# An antibody Fv against an archaeal DUF4258 protein

Target, a DUF4258 domain-containing protein from Archaea: MEIIYDSHASGRLAERADQLGISIDDALGRVKETLLLGNVSKSKRSRRNLVYCKYFHDNTSFFVVCKRRGRRILIKTVIIKEGRE

Starting Fv: VH: DVQLQESGPSLVKPSQTLSLTCSVTGDSVSSDPWSWIRKFPGNRLEYMGFVNPEGRKNYNPSLKSRISITRDTSKNQYYLDLNSVTTEDTATYYCANLDYYYWGQGTLVTVSA VL: DIVLTQSPATLSVTPGNSVSLSCRASQSVWNLLHWYQQKSHESPRLLIKYASVRLSGIPSRFSGSGSGTDFTLSINSVETEDFGMYFCQQLGLDGFTFGGGTKLEIK

Predicted complex (target, then binder):
Amino acid sequence: MEIIYDSHASGRLAERADQLGISIDDALGRVKETLLLGNVSKSKRSRRNLVYCKYFHDNTSFFVVCKRRGRRILIKTVIIKEGRE
Amino acid sequence: DVQLQESGPSLVKPSQTLSLTCSVTGDSVSSDPWSWIRKFPGNRLEYMGFVNPEGRKNYNPSLKSRISITRDTSKNQYYLDLNSVTTEDTATYYCANLDYYYWGQGTLVTVSA
Amino acid sequence: DIVLTQSPATLSVTPGNSVSLSCRASQSVWNLLHWYQQKSHESPRLLIKYASVRLSGIPSRFSGSGSGTDFTLSINSVETEDFGMYFCQQLGLDGFTFGGGTKLEIK
């Protein structure tokens, strides 16, 4: 499985994670974990996109919006929210 | 804070089903994947399986024919059933959330005639 | 399935010295590799996640490195409270596995 970030998505992830006290290495690991273990649904905004969601012990939720094509996953955006969805 | 506590029998006879309960407080059993892990004499840890928020299960292939993990959201509990136990199933059983920040204290289950 | 091989099985060290513990995966696990400490009569405690991310509250003398198949937990200047078992664990689509553990003991 190959994970590819859309233009600027990783930079925006780093900035949002920093605001919540989550290091970039931690956030990148959580994105991978969310893709492996998270609940999946289709995006309300685009049926071509999937949304993987996982809650973490520090009371944050990761929503990974992506396209899946064979063994490739293109990360469109990562949304980090405080609390459980 | 999240707390997990295992409960169930400490002694089970061979060929019976080992049944354990994990009681969760401070978090919802329906909101996270919750797992069972066991530690054998000799300090080997073995992942047993998890149940995710949608009720889907992932089981260790070596246990797949004997294991069932279920939950009861109204009681905020999840359960382990391990069928047809042998003395090789003697271990300390832990419940834990899937990202392993929270572990129960563990409960020793001995399988003996 | 993925096998994690930890070495050495036992590591004897005098407090104040530094040690490195090895975990090798039979196939790539990317950086989805966690390190745990388990002291006698306690539950396992997560120290390092994603190979290198130290959890809050874990002393800075603990560090993790590696990716793919070869991973190392380093303890700089071992303290008496550090003795116990250390386990690596991988998270993957092929299942979750723990290594066999390394016992860190006083020399």

Binder residues are marked HC (heavy chain) or LC (light chain) and numbered sequentially along each chain; unmarked residues belong to the target.

The site included a helical face running from D25 to L37, largely covered by the light chain. The heavy chain reached L37, strand residue N39 and loop residues H57 and R84, with the K54 to F56 strand nearby. Every structure and binding effect described here came from computation, and none was measured. Each mutant was built on and compared with the incumbent, the best design up to that point.

## The first two heavy-chain loops

HC S31->R in CDR-H1, together with HC E54->D in CDR-H2, gave a better predicted binder. Like the serine, the arginine packed against R84 and hydrogen-bonded to it through the backbone, though it brought two positive charges close. The shorter aspartate still rested on N39. Elsewhere, HC R56 gained a hydrogen bond to the G38 backbone, HC Y102 left H57, and HC D99 formed a salt bridge with K54 while nearing the like-charged E33. Neither mutation could be credited alone, and both entered the incumbent.

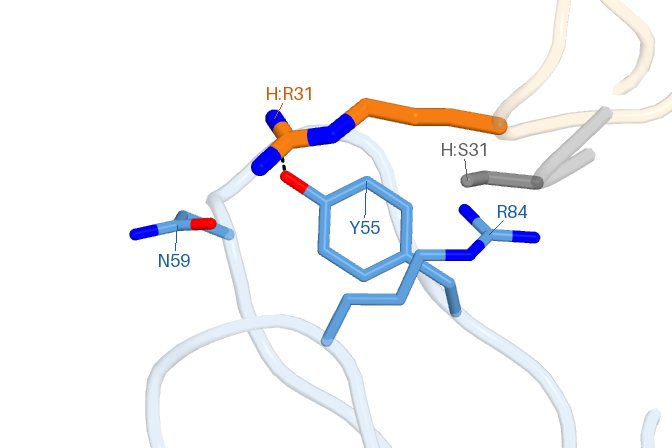
HC S31->R with target Y55, N59 and R84; in close-ups the old side chain is gray, the new one orange and the target's residues blue. Dashes in these pictures mark polar contacts in a single prediction; the text follows the consensus of the predictions, so the two can differ.

HC P33->V in CDR-H1 left predicted binding about the same. The proline had no consistent contact, and valine only grazed L37 and K54, probably burying too little surface to matter. Proline stayed.

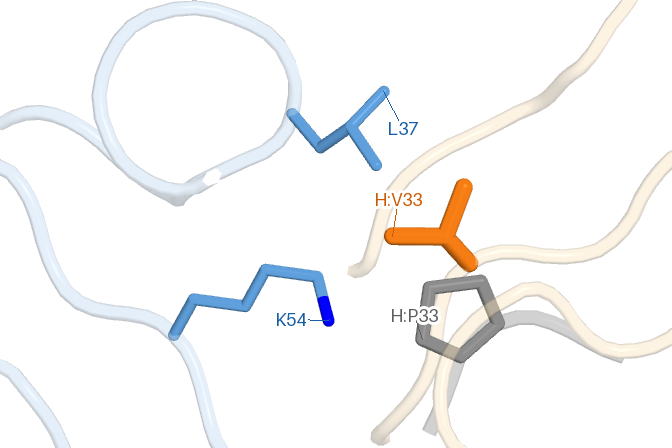
HC P33->V with target L37 and K54.

## The edges of the site at K32 and N39

LC W30->D in CDR-L1 was expected to enhance affinity. Tryptophan had lain across M1, I3 and K32, whereas aspartate gave up that packing for a salt bridge with K32. HC R56 also lost its bond to G38, and LC Y50 shifted its packing from D26 to E33. Beside this lysine, a complementary charge apparently served better than a large ring. This mutant became the incumbent.

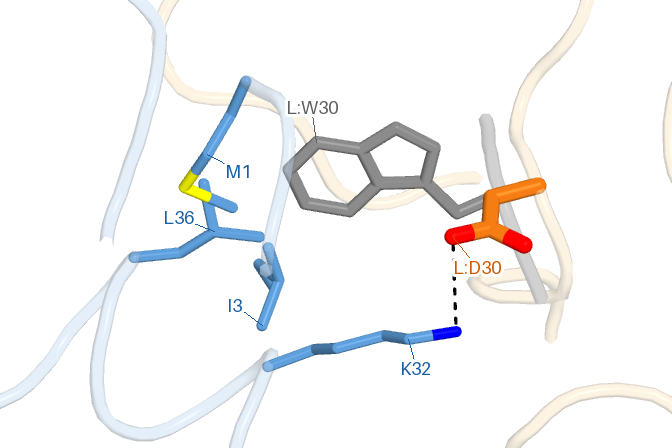
LC W30->D with target M1, I3, K32 and L36.

HC P53->T in CDR-H2 was computed to be roughly neutral. Threonine replaced proline's packing on N39 with a hydrogen bond, and HC N52 gained one to the L37 backbone. However, a salt bridge between HC D32 and R84 disappeared, as did LC Y50's packing on E33. Gains and losses may have cancelled, and the mutation was not kept.

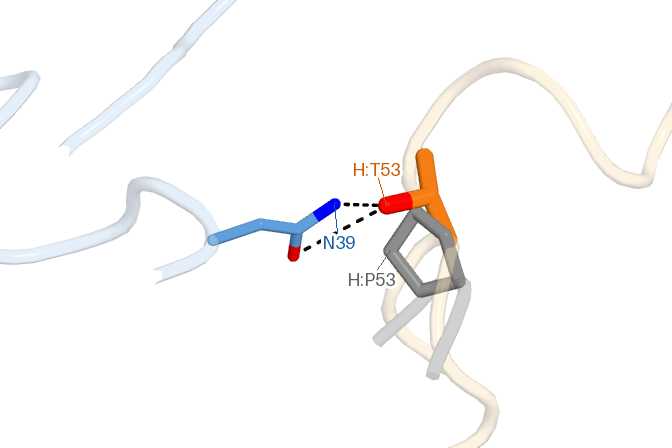
HC P53->T with target N39.

## The helical face and its surroundings

LC Y50->A in CDR-L2 produced a far poorer predicted binder and was discarded. The tyrosine had covered G29, R30 and E33 and hydrogen-bonded to E33, while alanine merely brushed D25 and G29. Glycine leaves an open patch on a helix where a ring can lie flat, and a methyl group presumably could not fill that space. New heavy-chain contacts with L37, G38 and N39 did not compensate.

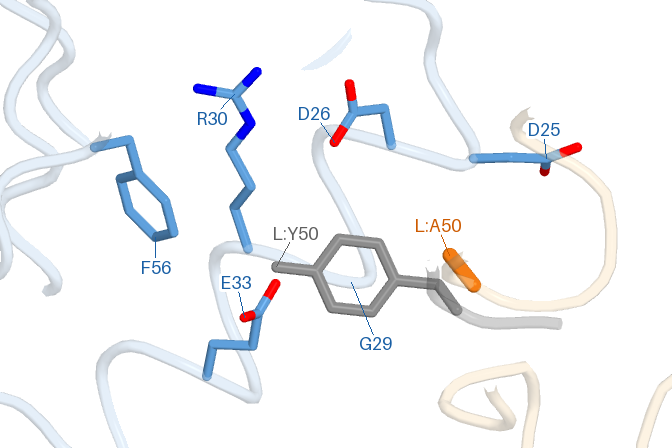
LC Y50->A with target D25, D26, G29, R30, E33 and F56.

The pairing of HC D27->N in CDR-H1 with LC K49->L in the framework was computed to be unfavorable. Asparagine reduced a salt bridge with R84 to a hydrogen bond. Leucine made no lasting contact, losing the lysine's salt bridge with D26 along with its potentially repulsive approach to R30. Lost charge pairing was a plausible cause, though either mutation might have been responsible. Neither was retained.

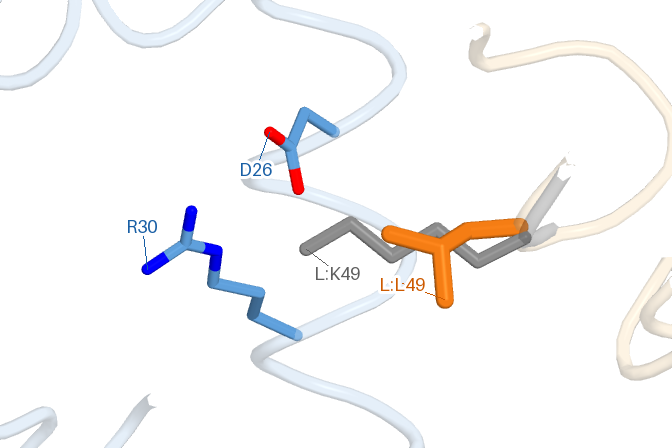
LC K49->L with target D26 and R30.

With LC L91->F in CDR-L3, expected affinity hardly moved. Leucine had packed on E33, and the larger ring reached L36 and L37 as well, while LC Y50 traded packing on E33 for D26. There was evidently room for more bulk but no clear reward, so leucine remained.

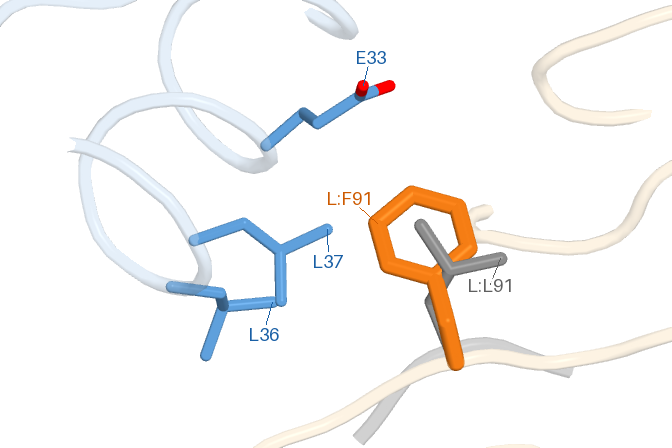
LC L91->F with target E33, L36 and L37.

## Around R84, H57 and the L36 patch

Restoring two starting residues, HC R31->S and LC D30->W, was expected to reduce affinity. Serine kept the packing and backbone bond to R84, added a hydrogen bond and removed the like-charge pairing. Tryptophan returned to M1, I3 and K32 at the cost of the salt bridge, and LC Y50 lost its packing on E33. The result agreed with the earlier preference for aspartate at LC 30, but did not isolate the role of HC 31. The incumbent stood.

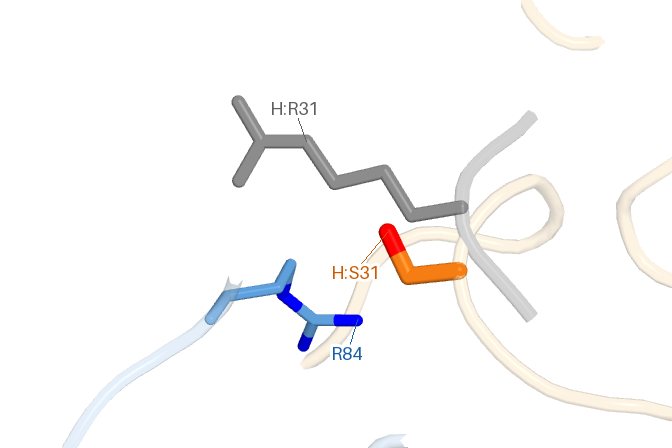
HC R31->S with target R84.

HC Y102->F in CDR-H3, combined with LC S52->G in CDR-L2, made little difference to predicted binding. Phenylalanine only skimmed H57, where tyrosine had packed, and glycine lost serine's faint contact with D25. HC F50 gained packing on L37 as LC Y50 lost it on E33. Both mutated positions seemed peripheral, and neither change was adopted.

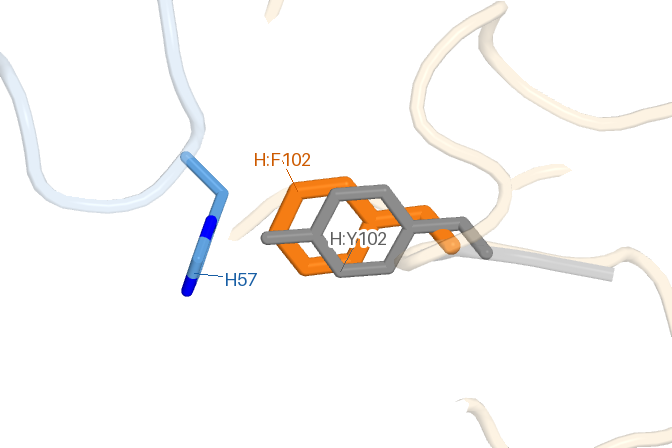
HC Y102->F with target H57.

For LC L93->V in CDR-L3, the computed effect was negligible. The shorter side chain no longer packed on L36 and only glanced off M1, and HC R31 lost its backbone bond to R84. Added packing of HC F50 on L37 and LC Y50 on D26 may have offset this. Leucine was kept.

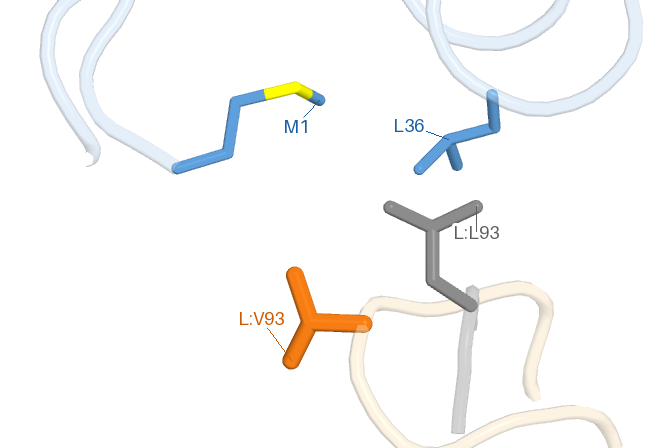
LC L93->V with target M1 and L36.

The mutant carrying HC R31->Y and LC Y50->F was a poorer predicted binder and was set aside. Tyrosine at HC 31 still packed on R84 but lacked the backbone bond. Phenylalanine preserved the packing on G29, R30 and E33 but had no hydroxyl to offer E33. New contacts from HC F50 and HC R56 did not make up the difference. Since the valine mutant had lost the R84 bond without evident cost, the hydroxyl was a reasonable suspect, although it was never removed alone.

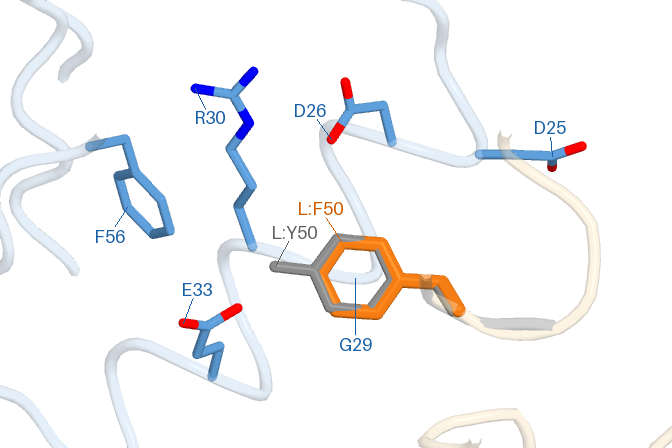
LC Y50->F with target D25, D26, G29, R30, E33 and F56.

LC L93->M plus LC F96->W, both in CDR-L3, was computed to be neither favorable nor unfavorable. Methionine kept the packing on L36 and extended to M1, while tryptophan sat on L37 as phenylalanine had. CDR-H2 gained contacts with L37, G38 and N39, and LC Y50 lost packing on E33. This nonpolar patch appeared to accept several hydrophobic shapes, and the incumbent was unchanged.

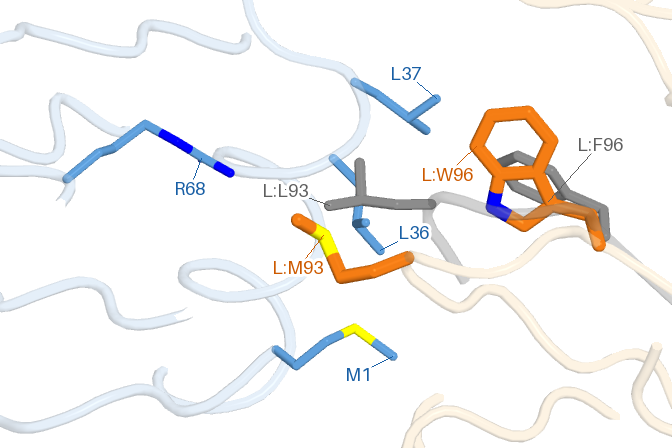
LC L93->M and LC F96->W with target M1, L36, L37 and R68, the old binder laid onto the new pose.

## The K54 strand and the turn after L37

HC D99->T in CDR-H3 was expected to enhance affinity greatly. Aspartate had formed a salt bridge with K54 but also lay near the negative E33. Threonine shed both interactions and packed on Y55 and F56. HC F50 gained packing on L37 and HC N52 bonded to the L37 and G38 backbone, while HC Y101 left H57. A small neutral residue probably fitted this aromatic surface better and relieved repulsion, benefits that outweighed the salt bridge. This mutant took over as the incumbent.

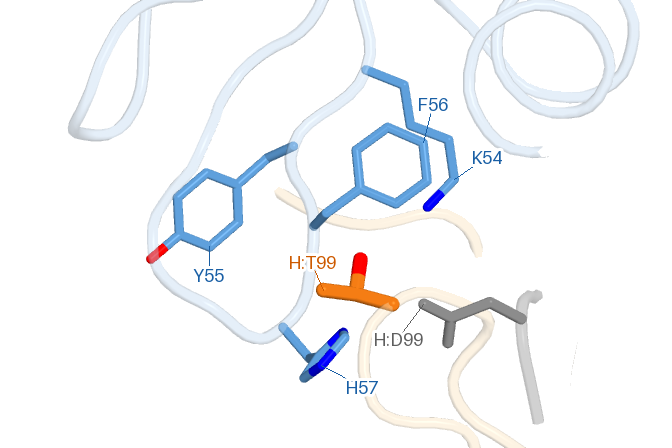
HC D99->T with target K54, Y55, F56 and H57, the old binder laid onto the new pose.

HC N52->L in CDR-H2 yielded a comparable predicted binder. Leucine exchanged asparagine's hydrogen bonds to the L37 and G38 backbone for packing on L37, and HC R56 came to rest on V40. Polar and nonpolar contacts seemed about equally useful here, and asparagine stayed.

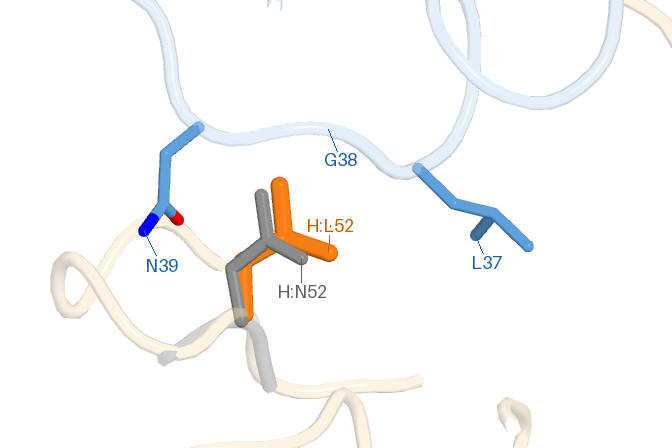
HC N52->L with target L37, G38 and N39.

HC F50->Y in CDR-H2 brought no appreciable change in expected affinity and was not carried forward. The ring still packed on L37, and its new hydroxyl bonded to the L36 backbone. That bond may only have repaid the cost of taking the hydroxyl out of water.

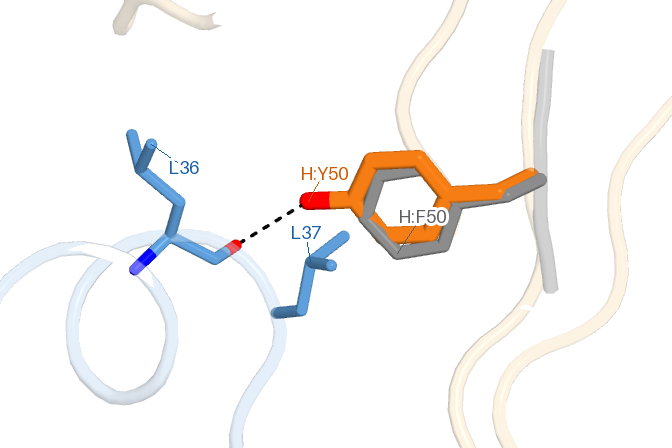
HC F50->Y with target L36 and L37.

## What the target wants from a binder

The best design carried HC S31->R, HC E54->D, HC D99->T and LC W30->D, and was a far better predicted binder than the starting Fv.

Its sequence: VH: DVQLQESGPSLVKPSQTLSLTCSVTGDSVSRDPWSWIRKFPGNRLEYMGFVNPDGRKNYNPSLKSRISITRDTSKNQYYLDLNSVTTEDTATYYCANLTYYYWGQGTLVTVSA VL: DIVLTQSPATLSVTPGNSVSLSCRASQSVDNLLHWYQQKSHESPRLLIKYASVRLSGIPSRFSGSGSGTDFTLSINSVETEDFGMYFCQQLGLDGFTFGGGTKLEIK

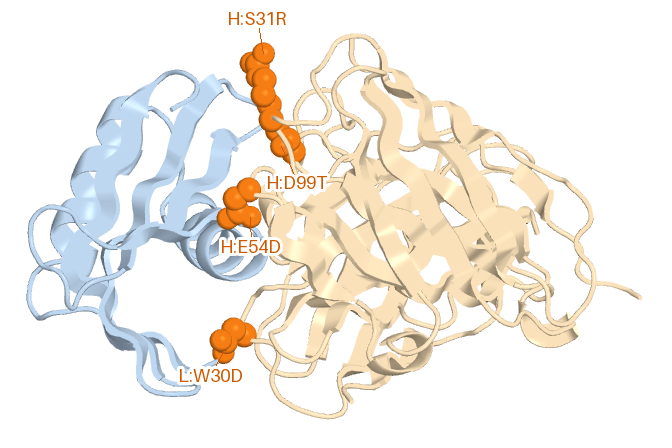
The whole final complex, with the target pale blue, the binder pale orange and side chains differing from the start as orange spheres.

The predictions most clearly favored tyrosine at LC 50, lying over G29 and R30 and bonding to E33, and threonine at HC 99, packing on Y55 and F56. They also preferred aspartate to tryptophan at LC 30, although its salt bridge with K32 was not a steady feature of the final model.

Charge pairs supported that confidently modelled interface: HC D27 and HC D32 with R84, LC D94 with R71, and LC K49 with E33, in place of its earlier partner D26. Their individual worth was not established, nor was that of HC R31 or HC D54. Hydrophobic side chains at HC 50, HC 98, LC 93 and LC 96 covered L36 and L37, where added bulk brought no predicted gain.

The predictions argued against truncating LC Y50, placing an acid at HC 99 near E33, or neutralizing HC D27 and LC K49 together. Extra contacts alone often changed little, and the favored side chains suited both the shape and the charge of their surroundings.